Biochemist: The target is tRNA (cytidine(34)-2'-O)-methyltransferase from Alphaproteobacteria, with this sequence: MTMNPTFEIVLFQPEIPPNTGNIIRLCANTGSRLHLIKPLGFDLSNKSLRRAGLDYKKNVEIIIHNNLKSFFEKNSQQNIYMFTKFGNTSYEKVNYKHGDFLLFGSESKGYTDEVFKIMKNRIKIFIPMLPNSRSINLANSVSICLFEAWRQNSFDYFKIMK

The starting nanobody, numbered sequentially along its chain, is: QVQLQESGGGLVQAGGSLRLSCAASGSIFSPDLMGWYRQAPGKQREFVAISFGNVIIIAGSVKGRFTISRDNAKNTVYLQMNSLEPEDTAVYYCNVQAGGRSYWGQGTQVTVSA

This is the structural model for those sequences.
Amino acid sequence: MTMNPTFEIVLFQPEIPPNTGNIIRLCANTGSRLHLIKPLGFDLSNKSLRRAGLDYKKNVEIIIHNNLKSFFEKNSQQNIYMFTKFGNTSYEKVNYKHGDFLLFGSESKGYTDEVFKIMKNRIKIFIPMLPNSRSINLANSVSICLFEAWRQNSFDYFKIMK
Amino acid sequence: QVQLQESGGGLVQAGGSLRLSCAASGSIFSPDLMGWYRQAPGKQREFVAISFGNVIIIAGSVKGRFTISRDNAKNTVYLQMNSLEPEDTAVYYCNVQAGGRSYWGQGTQVTVSA
């Protein structure tokens, strides 16, 4: 048997290496798998990513996708929740299950129109904020949504049966 | 001076397997990142897989078919390539990073025939 990820975290065109580094740490601590959809705003050898890999003894797998279509072709049958301030479902009201995909936009630009088209029939979630607030940092947004999803699943995890 | 010795390339039929090796030698301190890139004729060099610490990063196009592993005692990185496809045909380059420096192998040819 192989370990099933607790959740699948997907970053669309992430731009800021420290944010991705913090999310790597989060995935290590939660047993989640990380997907990055190109283009990235940084080199894969960036020191923030490397430092995150050195901080933890738990394995982290990161999958790089050339574009959104490549990602979707491999994962279209999965539950994919799209975080966006334009969502109509608050993050805590979704019924999350282990292995669900949580999709997040880039730090400065969010998503392209192609992403909204492909995701038109998928649940779009938001994190409630005070009116006229600035966007929540990407790593913080991932943490909020991931831990709510995990809380709903009793913080259970599936050991790799190797 | 750092030297990278790549091996394991060659000609294989589609569906076959190859295992690439890259051993780092010389005055290199324990490499913190080791990995593989590839370049097909007329194309830019593209990412295949890298390993650092407990992190493995792999291209989605080879996920499930290729596996990266390391032998830190030998400063050697491996790429196990299964279920090879003609589109995997390329020169495969080892990349090693240590002490803030990046080193590249001379490349090994992998050719996958239909």

Structural biologist: Every structure and binding outcome here is a computed prediction, with no experimental measurement behind it.

Biochemist: The first step is L33I, in the binder's CDR1. What happens?

Structural biologist: It is predicted to weaken binding sharply. L33 rests against the target's S45 and R50, while the variant has no reliable placement. Isoleucine branches closer to the backbone, which may be awkward in this setting.

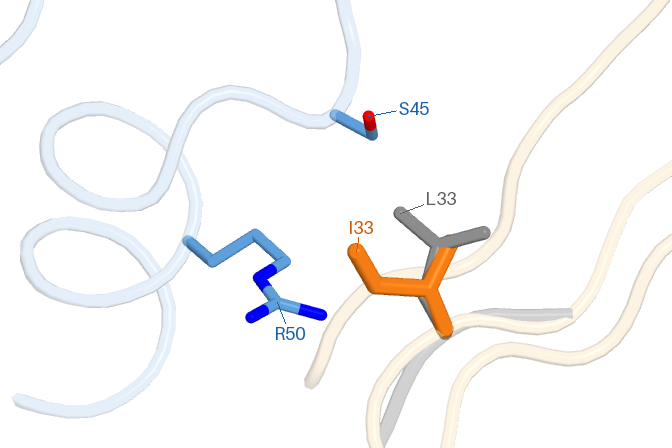
L33I overlaid on the earlier pose near target S45 and R50, with the old side chain gray, the new one orange and target residues blue. Here and below, any dashes link polar atoms that lie close in one sampled model; the text counts only contacts that most of the models share.

Biochemist: And P31S, in the same loop?

Structural biologist: Predicted binding is much weaker, and the model cannot settle on a complex. P31 has no lasting contact with the target, so contacts don't explain this. Proline's rigidity may help shape the starting loop.

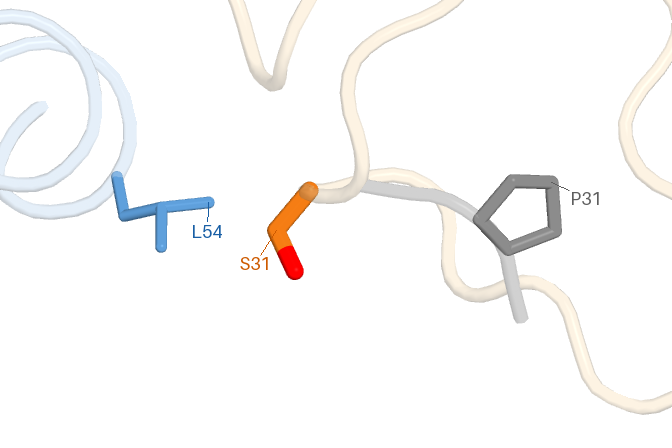
P31S overlaid on the earlier pose, beside target L54.

Biochemist: What about L33Q/F52R/I58L, which extends into CDR2?

Structural biologist: It underperforms in silico. Q33 gives up leucine's contacts. F52 lies against L49, R50 and G53 of a target helix; arginine keeps R50 and hydrogen-bonds to the backbone of target L44. Binder L58 preserves backbone bonds to the target's I62 and I64, and touches E61 and I63. Elsewhere, losses include the salt bridge from binder D32 to R50. Losing hydrophobic cover may hurt, but no substitution is isolated.

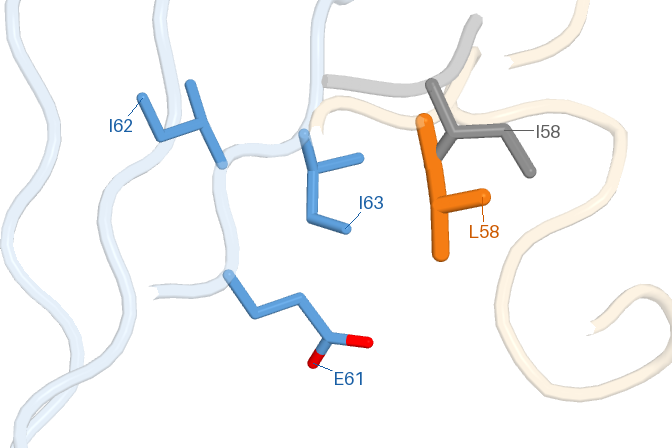
I58L beside target E61, I62 and I63.

Biochemist: How does F52D/G53E, in CDR2, fare?

Structural biologist: It is less likely to bind, by the model. D52 forms a salt bridge with target R50, but D32 loses its own, and the ring's contacts with target L49 and G53 go. Binder G53 only grazes the target, and glutamate finds no regular partner. The new charge pairing apparently fails to cover the losses.

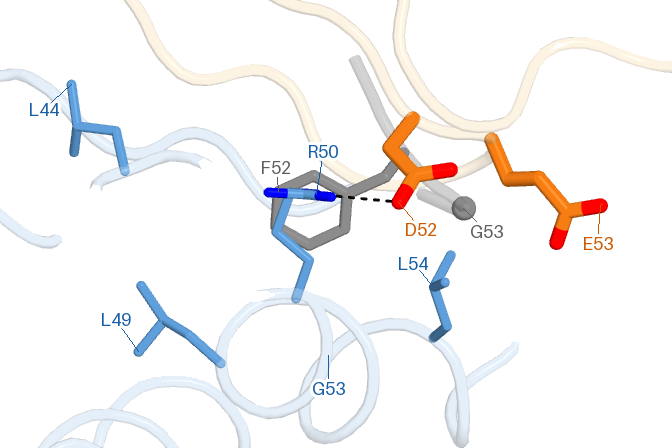
F52D/G53E with target L44, L49, R50, G53 and L54.

Biochemist: And F52Y on its own?

Structural biologist: That is predicted to diminish binding greatly, leaving no dependable pose. Tyrosine adds only a hydroxyl, so I infer that the site beside target L49 and R50 accommodates extra length or polarity poorly.

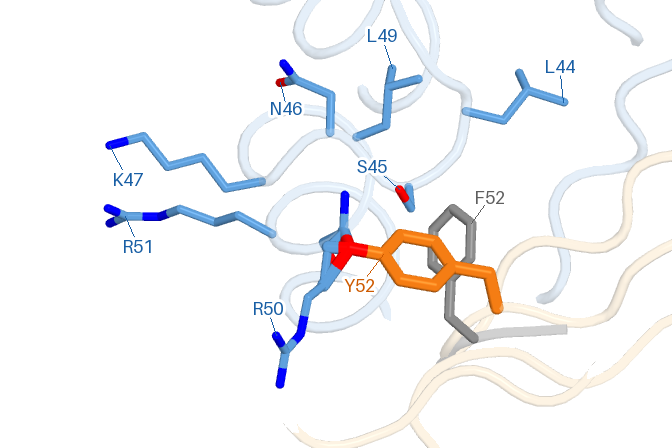
F52Y near target L44, S45, L49 and R50.

Biochemist: Next is P31S/N54Y/I57V, across CDR1 and CDR2.

Structural biologist: This is predicted to strengthen binding, and it becomes the current lead. S31 now touches target L54. Binder Y54 keeps asparagine's backbone bonds to target G53 and V60 and its contacts with K57 and K58, though not the hydrogen bond to Y56. V57 covers target I62 and I64 as isoleucine did, while binder Q97 loses its bond to R50. An aromatic ring may suit the lysines' long aliphatic stems, but the credit belongs to the combination. P31S, so costly alone, is acceptable in this company.

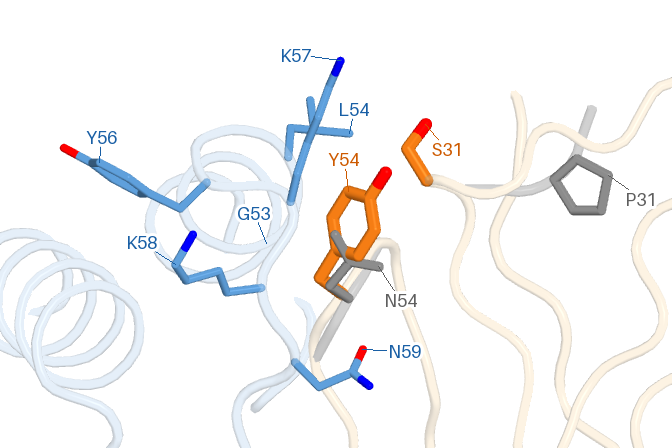
N54Y and P31S with target G53, L54, Y56, K57, K58 and N59.

Biochemist: What does I56F/A59I, further along CDR2, do?

Structural biologist: It outperforms the current lead in silico and replaces it. F56 retains the backbone bonds to target V60 and I62 and adds contact with N59. Binder I59 sits against target I64, which alanine hardly reaches, although binder I58 loses touch with I63. The larger hydrophobic side chains plausibly bury more surface along the paired strands; either or both could be responsible.

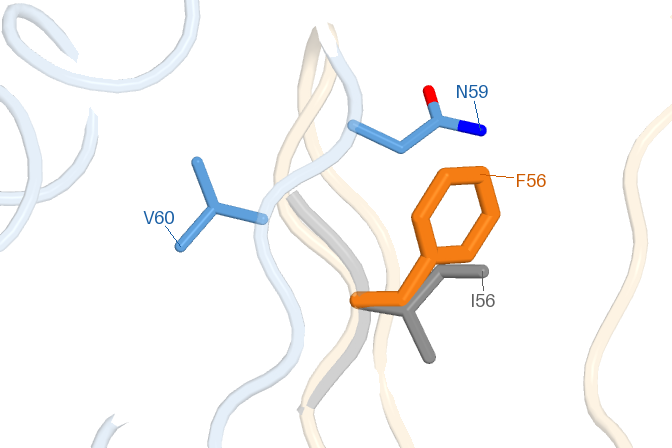
I56F beside target N59 and V60.

Biochemist: Then G53I/I58R, also in CDR2?

Structural biologist: Predicted binding is far weaker, with no trustworthy arrangement of the complex. Isoleucine may restrict a backbone that needs glycine's freedom. Arginine replaces a residue paired with the target strand and brings positive charge near target R33. Both explanations are tentative.

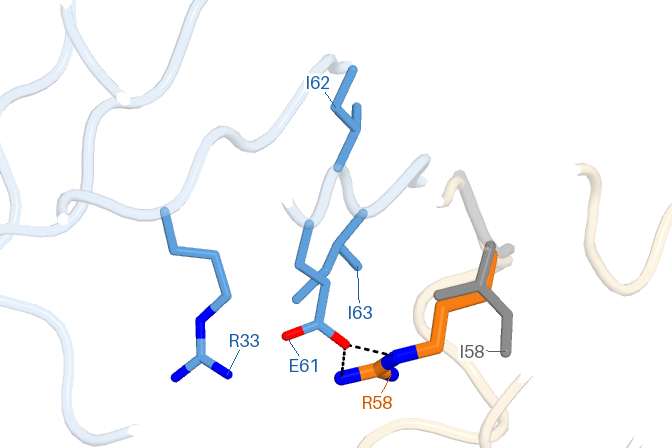
I58R with target R33, E61, I62 and I63.

Biochemist: What does L33I do in the current lead?

Structural biologist: Here it is predicted to boost binding, and it is carried forward. L33 now reaches only target S45, whereas isoleucine touches both S45 and R50. The intervening substitutions may have shifted how CDR1 sits, making a previously damaging shape useful.

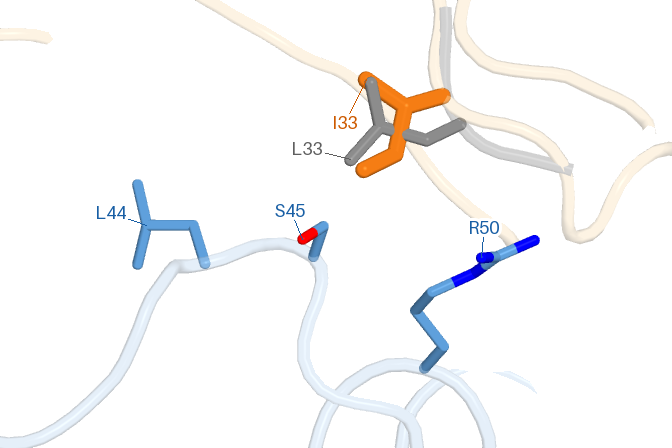
L33I near target L44, S45 and R50.

Biochemist: And the binder's G53E alone?

Structural biologist: It is predicted to weaken binding. Glutamate makes fuller contact than glycine with target G53 and L54, but neighboring binder Y54 loses its backbone bond to target G53. A side chain here seems to disturb the close approach of the backbones.

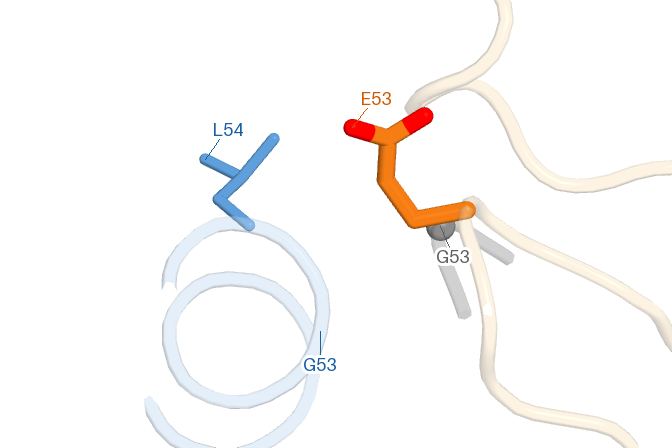
Binder G53E beside target G53 and L54.

Biochemist: What about R101N, in CDR3?

Structural biologist: Predicted binding is essentially unchanged, so the current lead stays. Neither arginine nor asparagine engages the target consistently, which probably explains why removing the charge matters little.

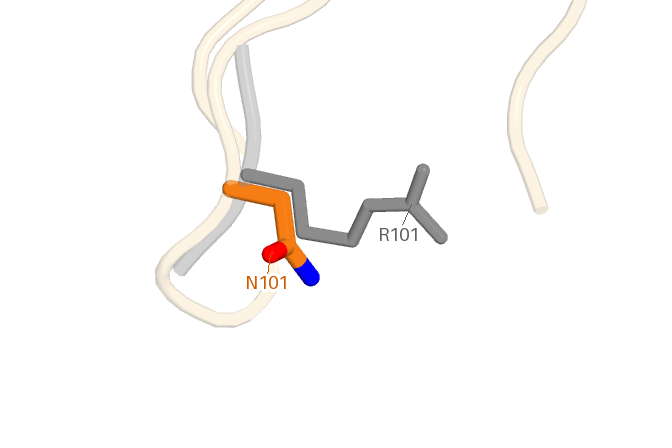
R101N, with no target residue close enough to be drawn.

Biochemist: Back in CDR2, how does V55W/I58G do?

Structural biologist: It is much less likely to bind, by the model, which finds no convincing pose. V55 fits against target I62, where tryptophan may be too bulky. Glycine at binder position 58 could loosen the strand that bonds to I62 and I64. Their effects can't be separated.

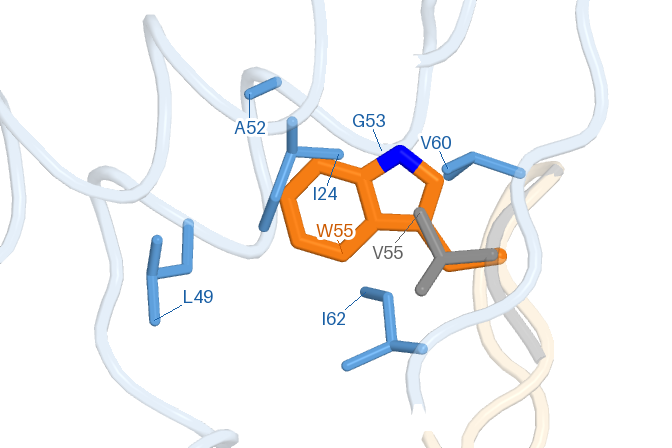
V55W among target I24, L49, A52, G53, V60 and I62.

Biochemist: And G53L/Y54N/I58M, in the same region?

Structural biologist: It underperforms badly in silico. Binder L53 presses against target G53 and L54. Binder N54 hydrogen-bonds to the backbone of target Y56 and K57 and keeps the bond to V60, but loses the bond to G53 and tyrosine's packing along Y56, K57 and K58. M58 maintains the strand pairing and touches I63. The binder's S31 also parts from target L54, and its G60 from target K74. New polar bonds apparently don't make up for these losses.

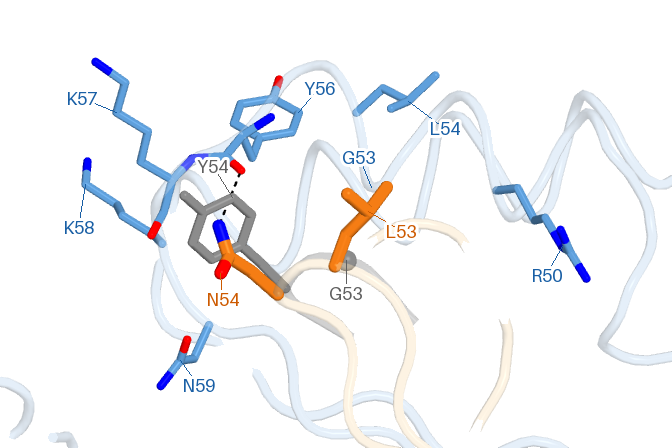
Y54N and G53L with target R50, G53, L54, Y56, K57 and K58.

Biochemist: What does I58M do by itself?

Structural biologist: Predicted binding stays about level, and isoleucine is retained. Methionine makes the same backbone bonds to target I62 and I64. That points to G53L, Y54N or both as the likely trouble in the previous step.

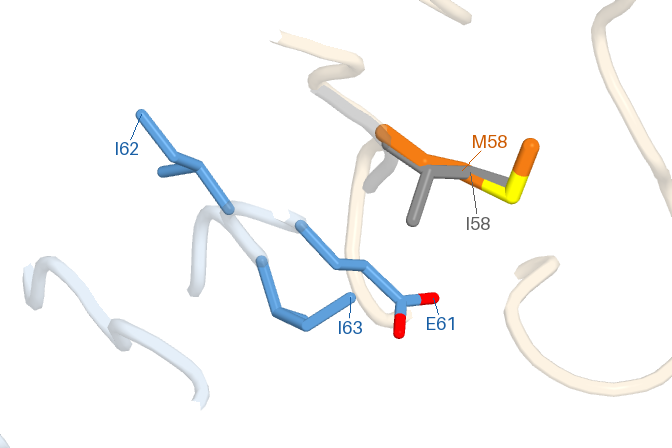
I58M beside target E61, I62 and I63.

Biochemist: And I50V, near the start of CDR2?

Structural biologist: It makes little difference in silico and isn't adopted. I50 leans on L44 in a target loop, and the shorter valine just brushes it. A snug fit here seems dispensable.

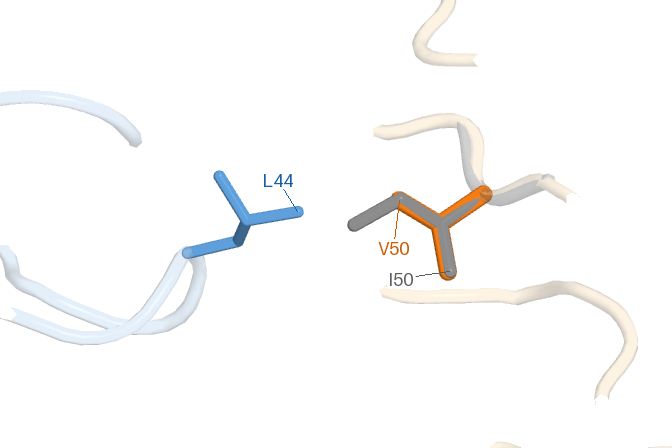
I50V beside target L44.

Biochemist: How about F52L?

Structural biologist: It is predicted to diminish binding substantially. Phenylalanine spans target L49 and R50, while leucine reaches only R50. Together with F52Y, this suggests the site needs the ring's particular size and shape as well as its hydrophobicity.

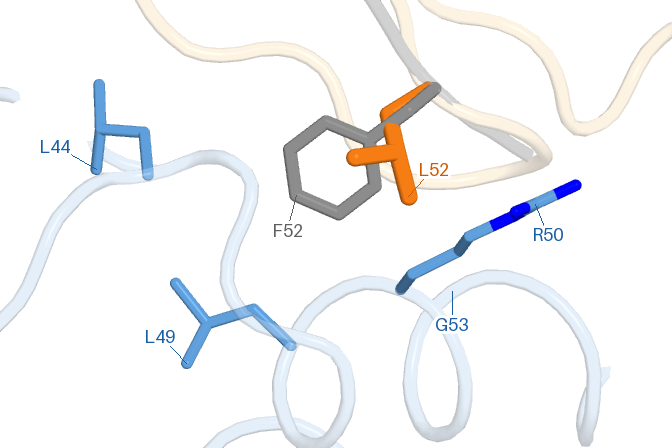
F52L with target L44, L49, R50 and G53.

Biochemist: What happens with I50R/F52Y/Y54W, all in CDR2?

Structural biologist: Predicted binding is far weaker, and the binder's placement is uncertain. Arginine puts a charge beside the target's hydrophobic L44, and tryptophan enlarges the ring lying along its Y56 to K58 loop. F52Y alone was damaging in the starting design, so the other substitutions can't be judged individually.

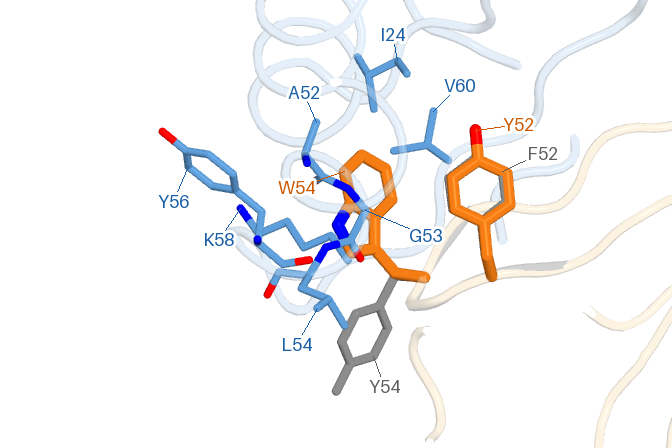
Y54W and F52Y overlaid on the earlier pose, near target A52, G53, L54, Y56, K58 and V60.

Biochemist: And F52E/Y54T?

Structural biologist: That is predicted to weaken binding severely, with no well-defined complex. It swaps the rings that cover the target's helix and adjoining loop for charged or small polar groups. Lost packing is a plausible cause, though the share of each is unknown.

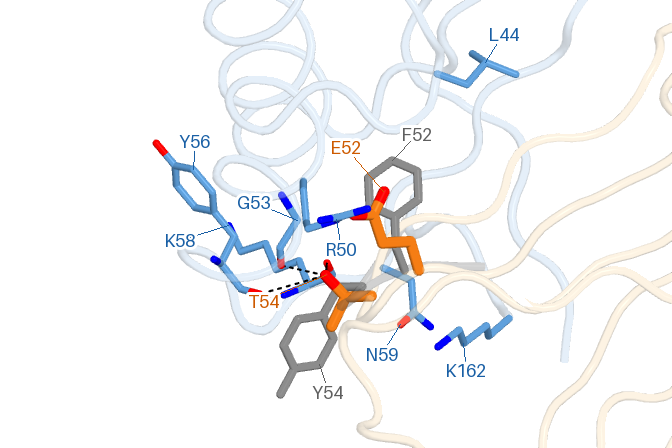
Y54T and F52E near target L44, R50, G53, Y56, K58 and N59.

Biochemist: Which design comes out best overall?

Structural biologist: The one carrying P31S/L33I/N54Y/I56F/I57V/A59I. Its predicted binding is much stronger than the starting design's, and its interface is modelled with confidence. Its sequence is: QVQLQESGGGLVQAGGSLRLSCAASGSIFSSDIMGWYRQAPGKQREFVAISFGYVFVIIGSVKGRFTISRDNAKNTVYLQMNSLEPEDTAVYYCNVQAGGRSYWGQGTQVTVSA

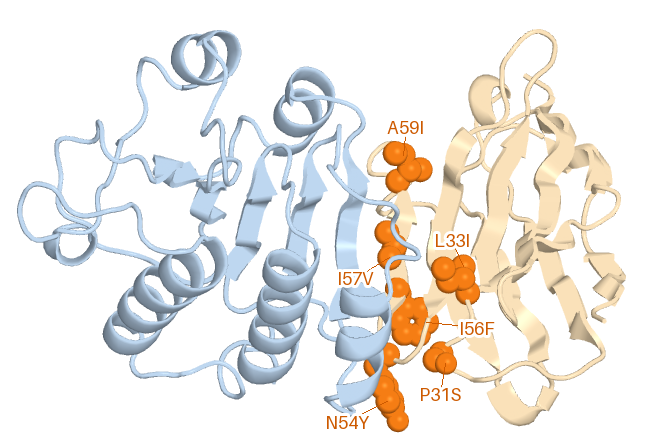
The final complex, with the target pale blue, the binder pale orange and side chains that differ from the start as orange spheres.

Biochemist: So what does this target want from a binder?

Structural biologist: The predictions favor a binder strand, positions 54 to 60, whose backbone pairs with the target's V60, I62 and I64. Hydrophobic side chains line it: compact valines at 55 and 57 against I62, and the larger F56 and I59 against N59 and I64. Position 58 takes isoleucine or methionine. From the framework, F47 covers target L44 and I64, and K63 forms a salt bridge with target E61, though neither was varied.

Against the target's helix, the model prefers phenylalanine at binder position 52, glycine at 53 and tyrosine at 54, whose ring lies along the adjoining loop. Binder S31 and I33 add contacts with target L54, S45 and R50, but are favored only alongside the other substitutions. Binder position 50 tolerates valine, and 101 tolerates asparagine.

The predictions argue against replacing F52, even conservatively, or adding a side chain at 53. They also disfavor trading aromatic packing for polar contacts, and putting great bulk, charge or glycine into the middle of the strand, although those changes were tried only in combinations.